# Mutational analysis of an antibody Fv designed against an acylphosphatase

The target was an acylphosphatase from the Parcubacteria group, with the sequence: MRKRVKIRVFGRVQGVFFRTNAKTLAQELALSGWVRNKPDGSVGIEVEGDVTALSQFFDWCKQGTRYAKVERIESQEIPCEYSKDFCIL

The starting design was an antibody Fv, with the sequences: VH: EVQLQESGPSLVKPSQTLSLTCSVTGDSSTDNSVNWIRKFPGNKLEYMGYILYDGDTDYNPSLKSRISITRDTSKNQYYLQLNSVTTEDTATYYCARVNEPLAFEYWGQGTTLTVSS VL: DVLMTQTPLSLPVSLGDQASISCRSSQSSLLLKILKPTEWYLQKPGQSPKLLIYKVSNRFSGVPDRFSGSGSGTDFTLKISRVEAEDLGVYYCFQALTPSFTFGAGTKLELK

Modelled complex:
Amino acid sequence: MRKRVKIRVFGRVQGVFFRTNAKTLAQELALSGWVRNKPDGSVGIEVEGDVTALSQFFDWCKQGTRYAKVERIESQEIPCEYSKDFCIL
Amino acid sequence: EVQLQESGPSLVKPSQTLSLTCSVTGDSSTDNSVNWIRKFPGNKLEYMGYILYDGDTDYNPSLKSRISITRDTSKNQYYLQLNSVTTEDTATYYCARVNEPLAFEYWGQGTTLTVSS
Amino acid sequence: DVLMTQTPLSLPVSLGDQASISCRSSQSSLLLKILKPTEWYLQKPGQSPKLLIYKVSNRFSGVPDRFSGSGSGTDFTLKISRVEAEDLGVYYCFQALTPSFTFGAGTKLELK
């Protein structure tokens, strides 16, 4: 079952390799979408693919990288775009 | 190439504060962090803590009451302070830096510090 | 606190032997599967530790292909297919998971 999710990750999540690791994981899980830093210090993500892979990706976002300190996550299902790649914006 | 080198005294008395410096050269474009690790007699390694590019720190819970890691960005130096030392703090101290792939790619040579009266 | 139980603590070998070192994490197997935080380091006498393996199974640049890493659940293994003299030293597994960054106790690979 394919879904697309918009995720916003808050905390110490910029400057800690969050985006590069999110891209690597998304590619390993055959997920598409994008990740970017937001001006307020959060990380914004749209990620699309199989619901099992999305669940694993979401669980990763709760932990982040070794230097990340994730304080809060917001998520919302959004319409699929059927994108093929995962990019850092 | 990124290079790290530890410096400081080789001998400290019990109850004093040990103070070590990590000097970094050949800067990496992606990582400005420093990690401190020590090796005890008998070859056990202990992760001590880190400082990030913006000065944020996190410490091994077993050391949290005694440890302080700081930096001087103008000198590209990082400092380890450990208070109230005992002979159990005798070790070789290393500074290390992660890079892609987010593992300790760069290590200093280490500096041996003995705590003895 | 995360415990990394490394076995054996001493591994006597002859040159050309296969060597296998195990590391067990007390961390959740789900987090380990997702994060793949396990690394292996070698410290030769008189040298600083050197990275061998990262993310469970990836060899670091310049590391010979006789070294391989693997993991299943909470158990992780470093294998050396044919031990050479330059492989002697102390091997450490390591996991960097918030809130605990933990080394195994080390395995001394030494000649019989």

The site comprised the target's loop residues Q14 to F17 and G64 to Y67, strand residues R12 and K69, and helical residues T20, N21, T24, E28, Q56, D59, W60 and Q63. Initially, the heavy chain (HC) faced R12, F17, Y67 and K69, the light chain (LC) reached W60 and Q63, and both met R66. Binder residues are labelled HC or LC and numbered sequentially along each chain; unlabelled residues belong to the target.

All structures and all effects on binding were computed, not measured. Each variant was built on, and compared with, the best design up to that point, termed the working design.

## 1. LC L30→I

On a quick assessment, LC L30→I seemed neutral for predicted binding. This CDR-L1 position only grazed D59 with either isomer, so moving the side chain's branch point probably mattered little. LC I34 picked up a contact with Q56, but the mutation was not retained.

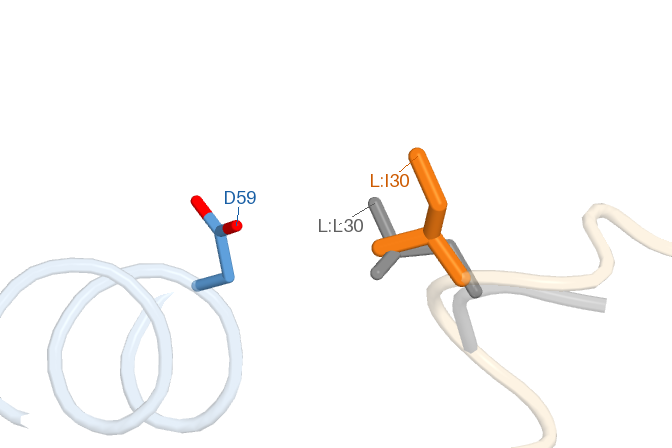
LC L30→I beside D59, with the old side chain in gray, the new one in orange and target residues in blue. These views use one predicted model apiece and draw its polar contacts as dashes; the description keeps to bonds found in a majority of the models.

## 2. HC D56→Y and LC P37→E

The variant carrying HC D56→Y and LC P37→E, set against the working design, was a stronger predicted binder. In CDR-H2, the tyrosine gave up the aspartate's salt bridge to R12 but still lay against that arginine. In CDR-L1, the glutamate formed a salt bridge to R66 where proline had made no lasting contact, while LC L35 lost its packing on W60.

A second carboxylate at R66, alongside LC E39, was a plausible source of the gain, although neither mutation was tested alone. Both were carried forward.

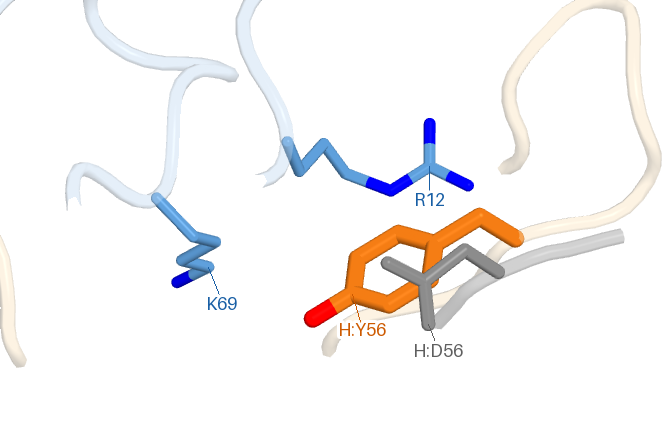
HC D56→Y with R12 and K69.

## 3. HC N99→G

Judged against the working design, the modelled hold of the HC N99→G variant was neither firmer nor looser. Neither residue at this CDR-H3 position touched the target consistently, so the deleted side chain had apparently contributed little. The asparagine was kept.

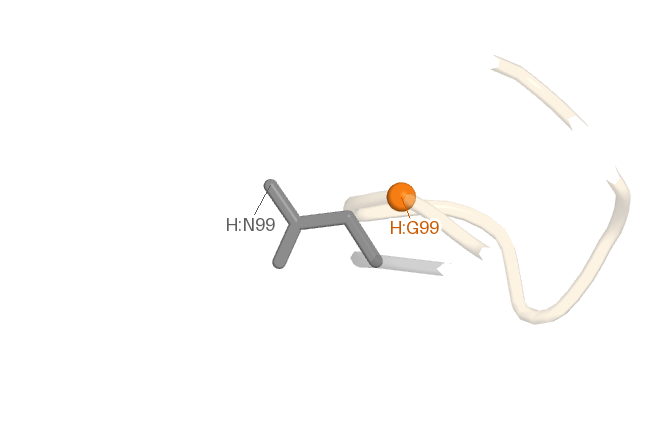
HC N99→G, with no target residue close enough to be drawn.

## 4. LC F101→A

With LC F101→A present, the binder's hold was predicted to loosen. The CDR-L3 phenylalanine had rested against R66, whereas alanine made no stable contact. An aromatic ring offers an arginine a broad surface and possible cation–π attraction, which a methyl group cannot replace. The mutation was discarded.

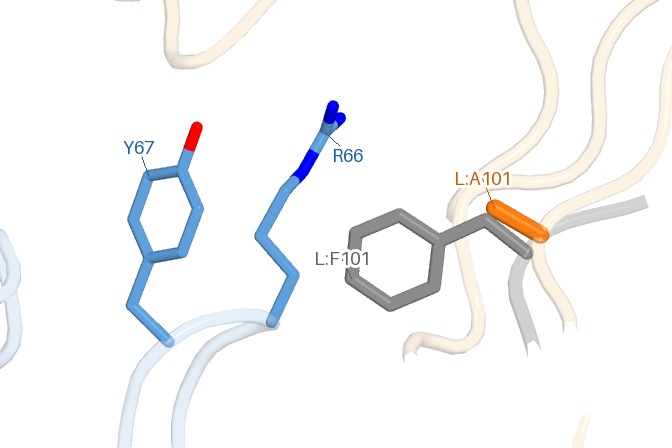
LC F101→A with R66 and Y67.

## 5. HC S33→V and LC I34→V

The pairing of HC S33→V with LC I34→V seemed to help predicted binding. The CDR-H1 serine had no persistent contact in the working design, but valine packed against both F17 and Y67. At LC position 34, the shorter valine preserved the isoleucine's contacts with D59 and W60.

The new nonpolar surface against these aromatic rings was the likelier explanation, though it was not isolated. This variant became the working design.

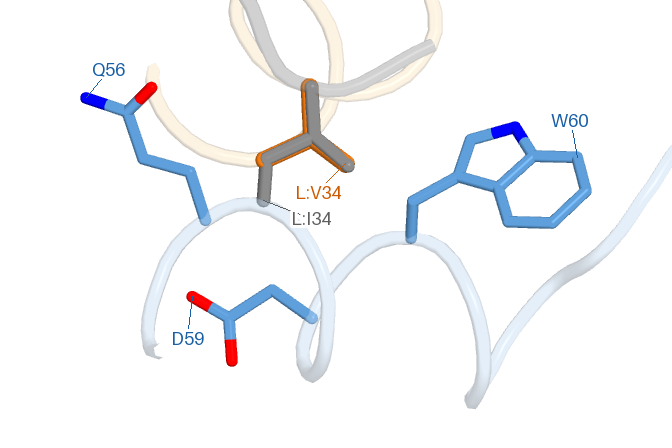
LC I34→V with Q56, D59 and W60.

## 6. HC N99→G

Set against the updated working design, the HC N99→G variant was an equivalent predicted binder. As before, neither asparagine nor glycine engaged the target steadily, and the mutation was not adopted.

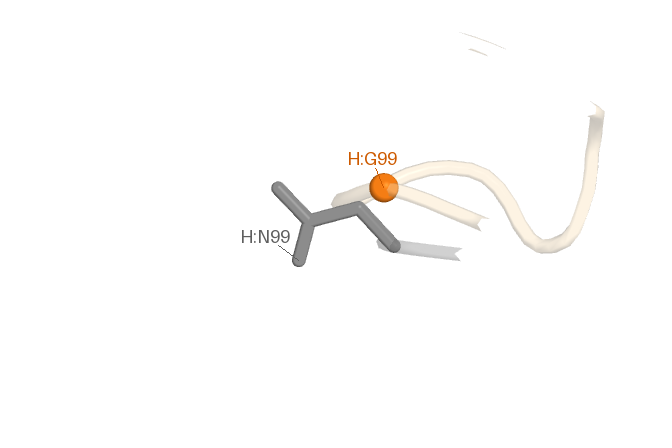
HC N99→G, with no target residue near enough to appear.

## 7. HC Y50→Q and HC Y56→V

Relative to the working design, the variant with HC Y50→Q and HC Y56→V had a far looser modelled hold. These CDR-H2 tyrosines had packed on Y67 and R12, respectively. The glutamine merely brushed R66 and Y67, and the valine scarcely reached K69.

The binder also shifted on the target. HC V33 lost F17, HC Y53 lost G15 and HC L102 lost T65, while new contacts formed from HC Y53 and HC D54 to R12 and from LC L30 to L29. The rings may therefore have helped to seat the heavy chain, although their roles were not separated. Both tyrosines were kept.

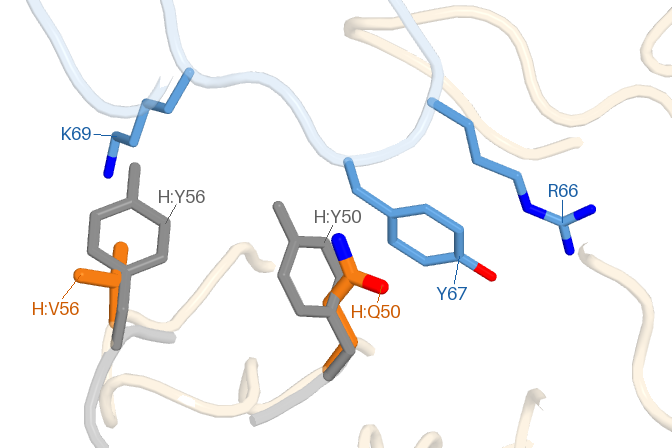
HC Y50→Q and HC Y56→V with R66, Y67 and K69, the old binder laid onto the new pose.

## 8. HC L52→I and LC A96→G

When HC L52→I and LC A96→G were both present, the hold was expected to loosen. The CDR-H2 leucine had packed on R12 and Y67, but isoleucine only skimmed R12 and V16. In CDR-L3, glycine retained little of the alanine's contact with R66.

Elsewhere, HC V33 left F17 and LC V34 left D59 and W60, while LC K33 met Q63 and LC K36 paired with E28. Either the earlier branching of isoleucine or the missing methyl group could have spoiled a close fit. Neither mutation was retained.

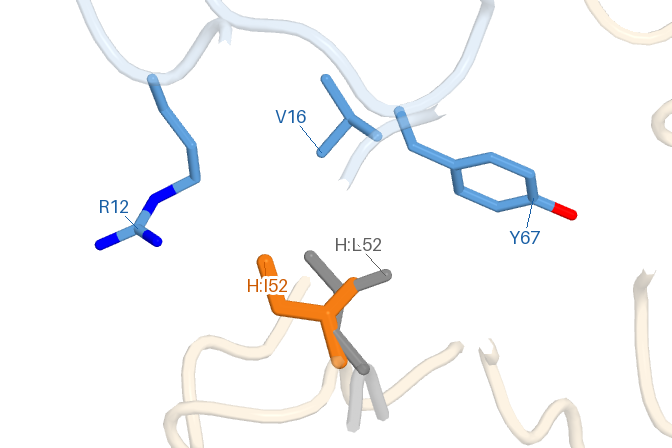
HC L52→I with R12, V16 and Y67.

## 9. HC D54→E

HC D54→E appeared to leave predicted binding unchanged. In the working design, this CDR-H2 aspartate formed a salt bridge with R12. The longer glutamate lost it and only grazed G15, from which HC Y53 also withdrew. Keeping the charge thus did not preserve the bridge, but the bridge seemed dispensable. The working design stood.

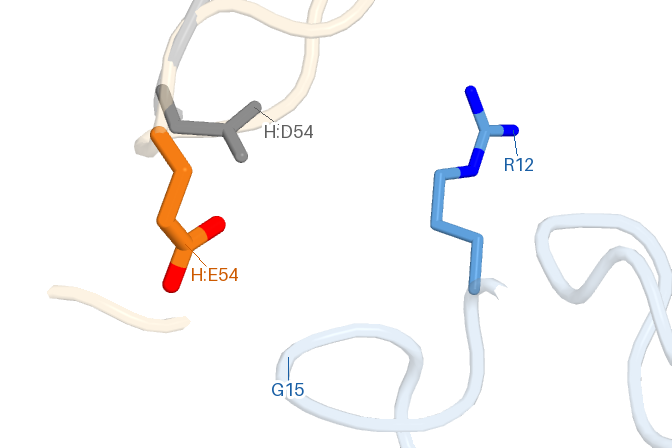
HC D54→E with R12 and G15.

## 10. LC F101→D

The LC F101→D variant, compared with the working design, was a much weaker predicted binder. Phenylalanine had by now packed on both R66 and Y67, whereas aspartate made only marginal contact with R66 and no salt bridge. LC V34 also lost D59 and W60, and LC L35 lost Q63.

An acid near an arginine might seem complementary, but this position evidently favored a large nonpolar surface, and partly burying an unpaired charge may have added a penalty. The mutation was rejected.

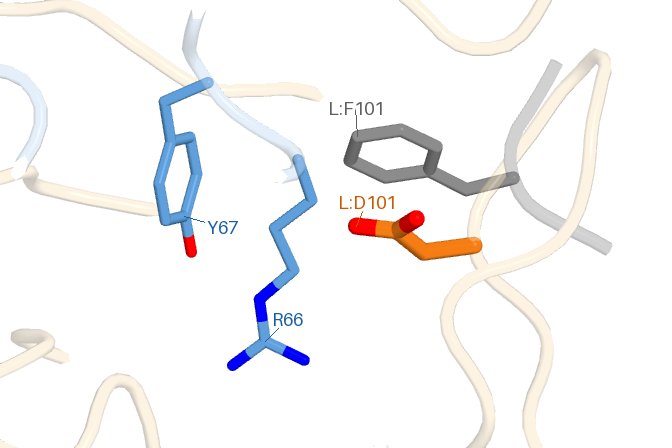
LC F101→D with R66 and Y67.

## 11. HC D54→S

Judged against the working design, the HC D54→S variant had much the same computed hold. Serine made no lasting contact, so the salt bridge to R12 disappeared, as did the packing of HC Y53 on G15. A new hydrogen bond from HC Y50 to R12 may have compensated, although the glutamate result also suggested that the bridge was worth little. The aspartate remained.

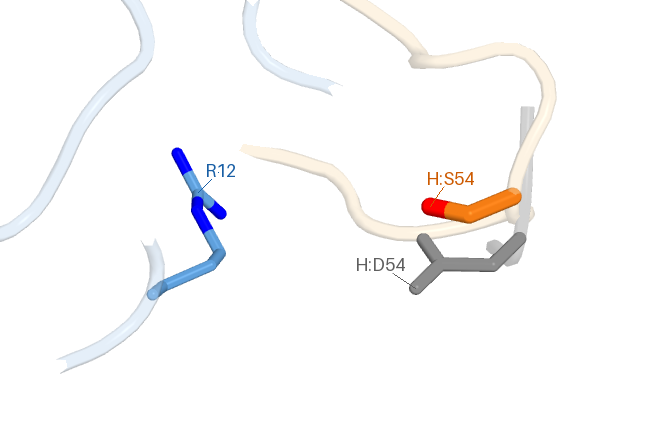
HC D54→S with R12.

## 12. LC L35→S and LC K55→L

With LC L35→S and LC K55→L in place, the hold was predicted to loosen. The CDR-L1 leucine had packed on Q63, and the CDR-L2 lysine had lightly touched N21. Neither replacement kept a steady contact, and LC V34 lost D59 and W60. Release of the nonpolar CDR-L1 residues from this helix offered a reasonable explanation, but a role for the lysine could not be excluded. The pair was discarded.

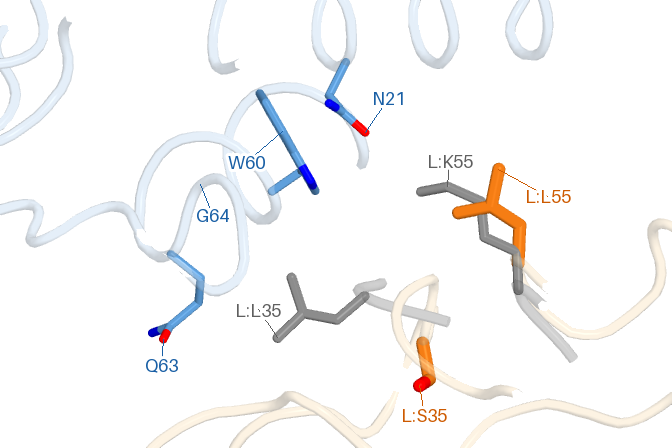
LC L35→S and LC K55→L with N21, W60, Q63 and G64.

## 13. HC Y56→D and HC V98→A

Together, HC Y56→D and HC V98→A seemed neutral for predicted binding. The restored aspartate still lay against R12, while the CDR-H3 alanine kept only a trace of the valine's packing on Y67. HC Y50 gained a hydrogen bond to R12, and HC D54 lost its salt bridge.

This tolerance suggested, indirectly, that the gain in variant 2 had owed more to LC E37 than to HC Y56. The working design was unchanged.

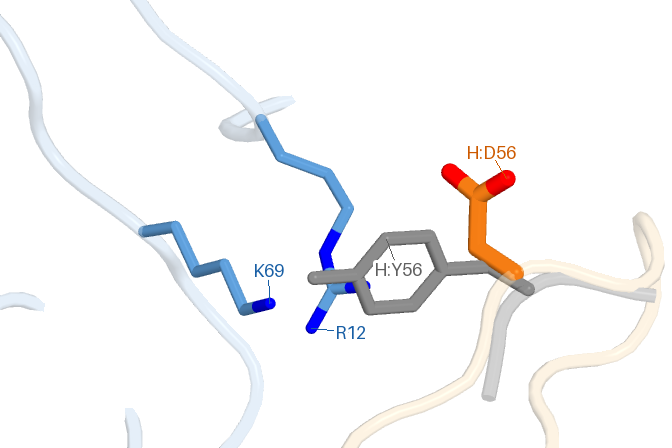
HC Y56→D with R12 and K69.

## 14. HC E100→T and LC F101→Q

The variant combining HC E100→T and LC F101→Q was a weaker predicted binder than the working design. The CDR-H3 glutamate had only grazed F17 and T20, and threonine made no steady contact. Glutamine barely reached R66 and Y67, against which the phenylalanine had packed. LC V34 also lost D59, and LC L35 lost Q63.

Given the alanine and aspartate results at LC position 101, removal of the ring was the probable cause, though the threonine may have contributed. Neither mutation was kept.

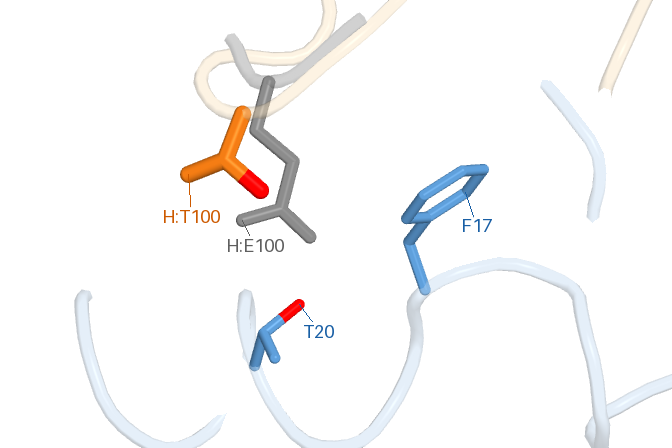
HC E100→T with F17 and T20.

## 15. HC Y50→Q and LC E39→W

Against the working design, the modelled hold of the variant with HC Y50→Q and LC E39→W was far looser. The original residues had provided packing on Y67 and a salt bridge to R66, respectively. No reliable pose emerged, so new contacts could not be assigned.

Tryptophan removed a charge partner for R66 and may have crowded the site. HC Y50→Q had also featured in the large loss of variant 7, which implicated it without isolating it. The pair was rejected.

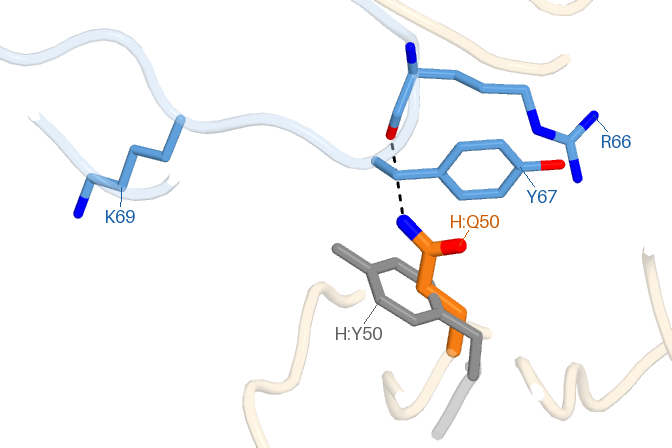
HC Y50→Q with R66, Y67 and K69.

## 16. HC Y56→S and LC V34→I

With HC Y56→S and LC V34→I present, the hold was expected to stay about the same. Serine still touched R12, and isoleucine covered D59 and W60 as valine had. Again, HC Y50 hydrogen-bonded to R12 while the HC D54 salt bridge disappeared.

R12 thus appeared to accept several arrangements of partners. The tolerated reversal at LC position 34 also pointed towards HC V33 as the source of the gain in variant 5. Neither mutation was adopted.

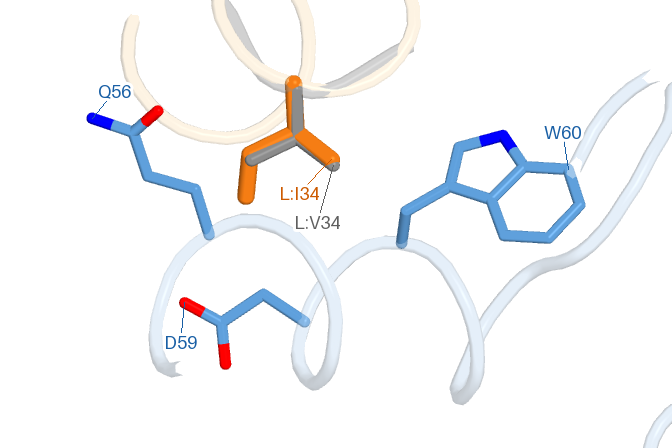
LC V34→I with Q56, D59 and W60.

## 17. HC E105→D

HC E105→D seemed to help predicted binding. Neither acid at this CDR-H3 position made a stable contact with the target, so direct interactions did not explain the result. HC N99, however, now packed on F17, suggesting that the shorter side chain had subtly repositioned the loop. The mutation was carried forward.

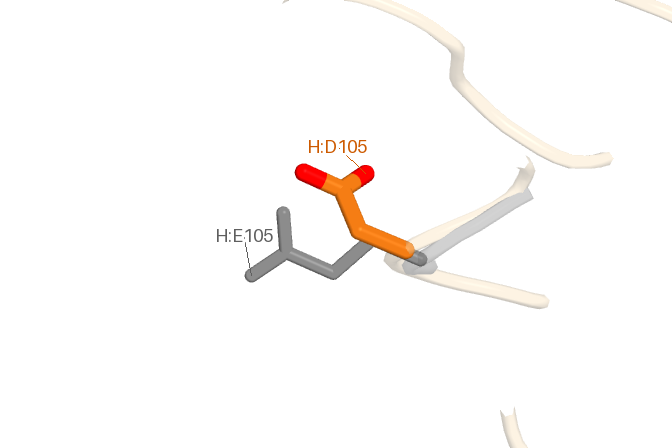
HC E105→D, with no target residue close enough to be drawn.

## 18. HC L52→I and HC Y56→D

The variant with HC L52→I and HC Y56→D, set against the new working design, was a weaker predicted binder. Isoleucine packed on R12 instead of Y67. Aspartate lost the tyrosine's contact with K69 but formed a salt bridge to R12, while HC D54 lost its own bridge and HC Y50 gained a hydrogen bond to that arginine.

Because the aspartate had been tolerated in variant 13, and both isoleucine variants had lost packing on Y67, HC L52→I was the likelier cause. The pair was not retained.

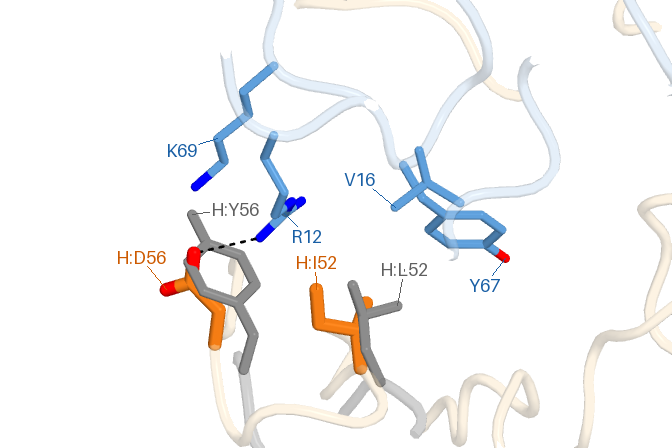
HC L52→I and HC Y56→D with R12, V16, Y67 and K69.

## The final design and the preferences of the target

The best design overall was variant 17, which was predicted to bind far better than the start and had a confidently modelled interface. It carried HC S33→V, HC D56→Y, HC E105→D, LC I34→V and LC P37→E.

Its sequences were: VH: EVQLQESGPSLVKPSQTLSLTCSVTGDSSTDNVVNWIRKFPGNKLEYMGYILYDGYTDYNPSLKSRISITRDTSKNQYYLQLNSVTTEDTATYYCARVNEPLAFDYWGQGTTLTVSS VL: DVLMTQTPLSLPVSLGDQASISCRSSQSSLLLKVLKETEWYLQKPGQSPKLLIYKVSNRFSGVPDRFSGSGSGTDFTLKISRVEAEDLGVYYCFQALTPSFTFGAGTKLELK

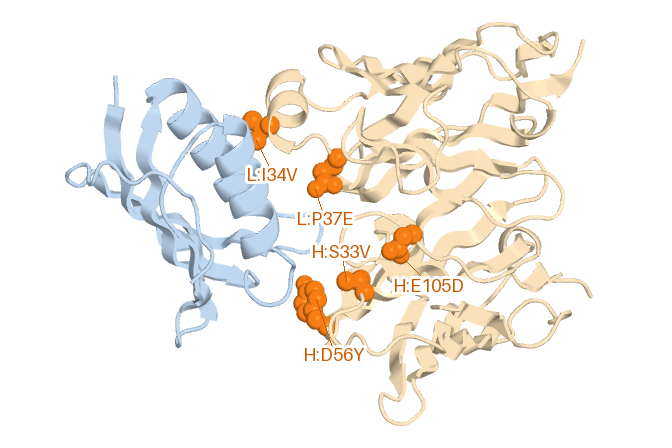
The final complex, with the target in pale blue, the binder in pale orange and side chains differing from the start as orange spheres.

The predictions favored a binder centred on R66, Y67 and F17. R66 was best served by acids at LC positions 37 and 39, together with packing from LC A96 and the aromatic ring of LC F101. Y67 favored an enclosure of aromatic and aliphatic side chains, notably HC Y50, HC L52 and HC V33, with a hydrogen bond from HC N35. HC V33 and HC L102 extended this nonpolar surface to F17, and aspartate at HC position 105 appeared to assist indirectly.

At the edges, the helix bearing D59, W60 and Q63 suited aliphatic residues at LC positions 34 and 35. R12 was more permissive, tolerating several residues at HC positions 54 and 56, and a salt bridge to it brought no clear advantage.

The predictions most clearly disfavored small, polar or acidic replacements for LC F101. On the less direct evidence of paired mutations, they also argued against glutamine at HC position 50, isoleucine at HC position 52, and the loss of LC L35 or LC E39.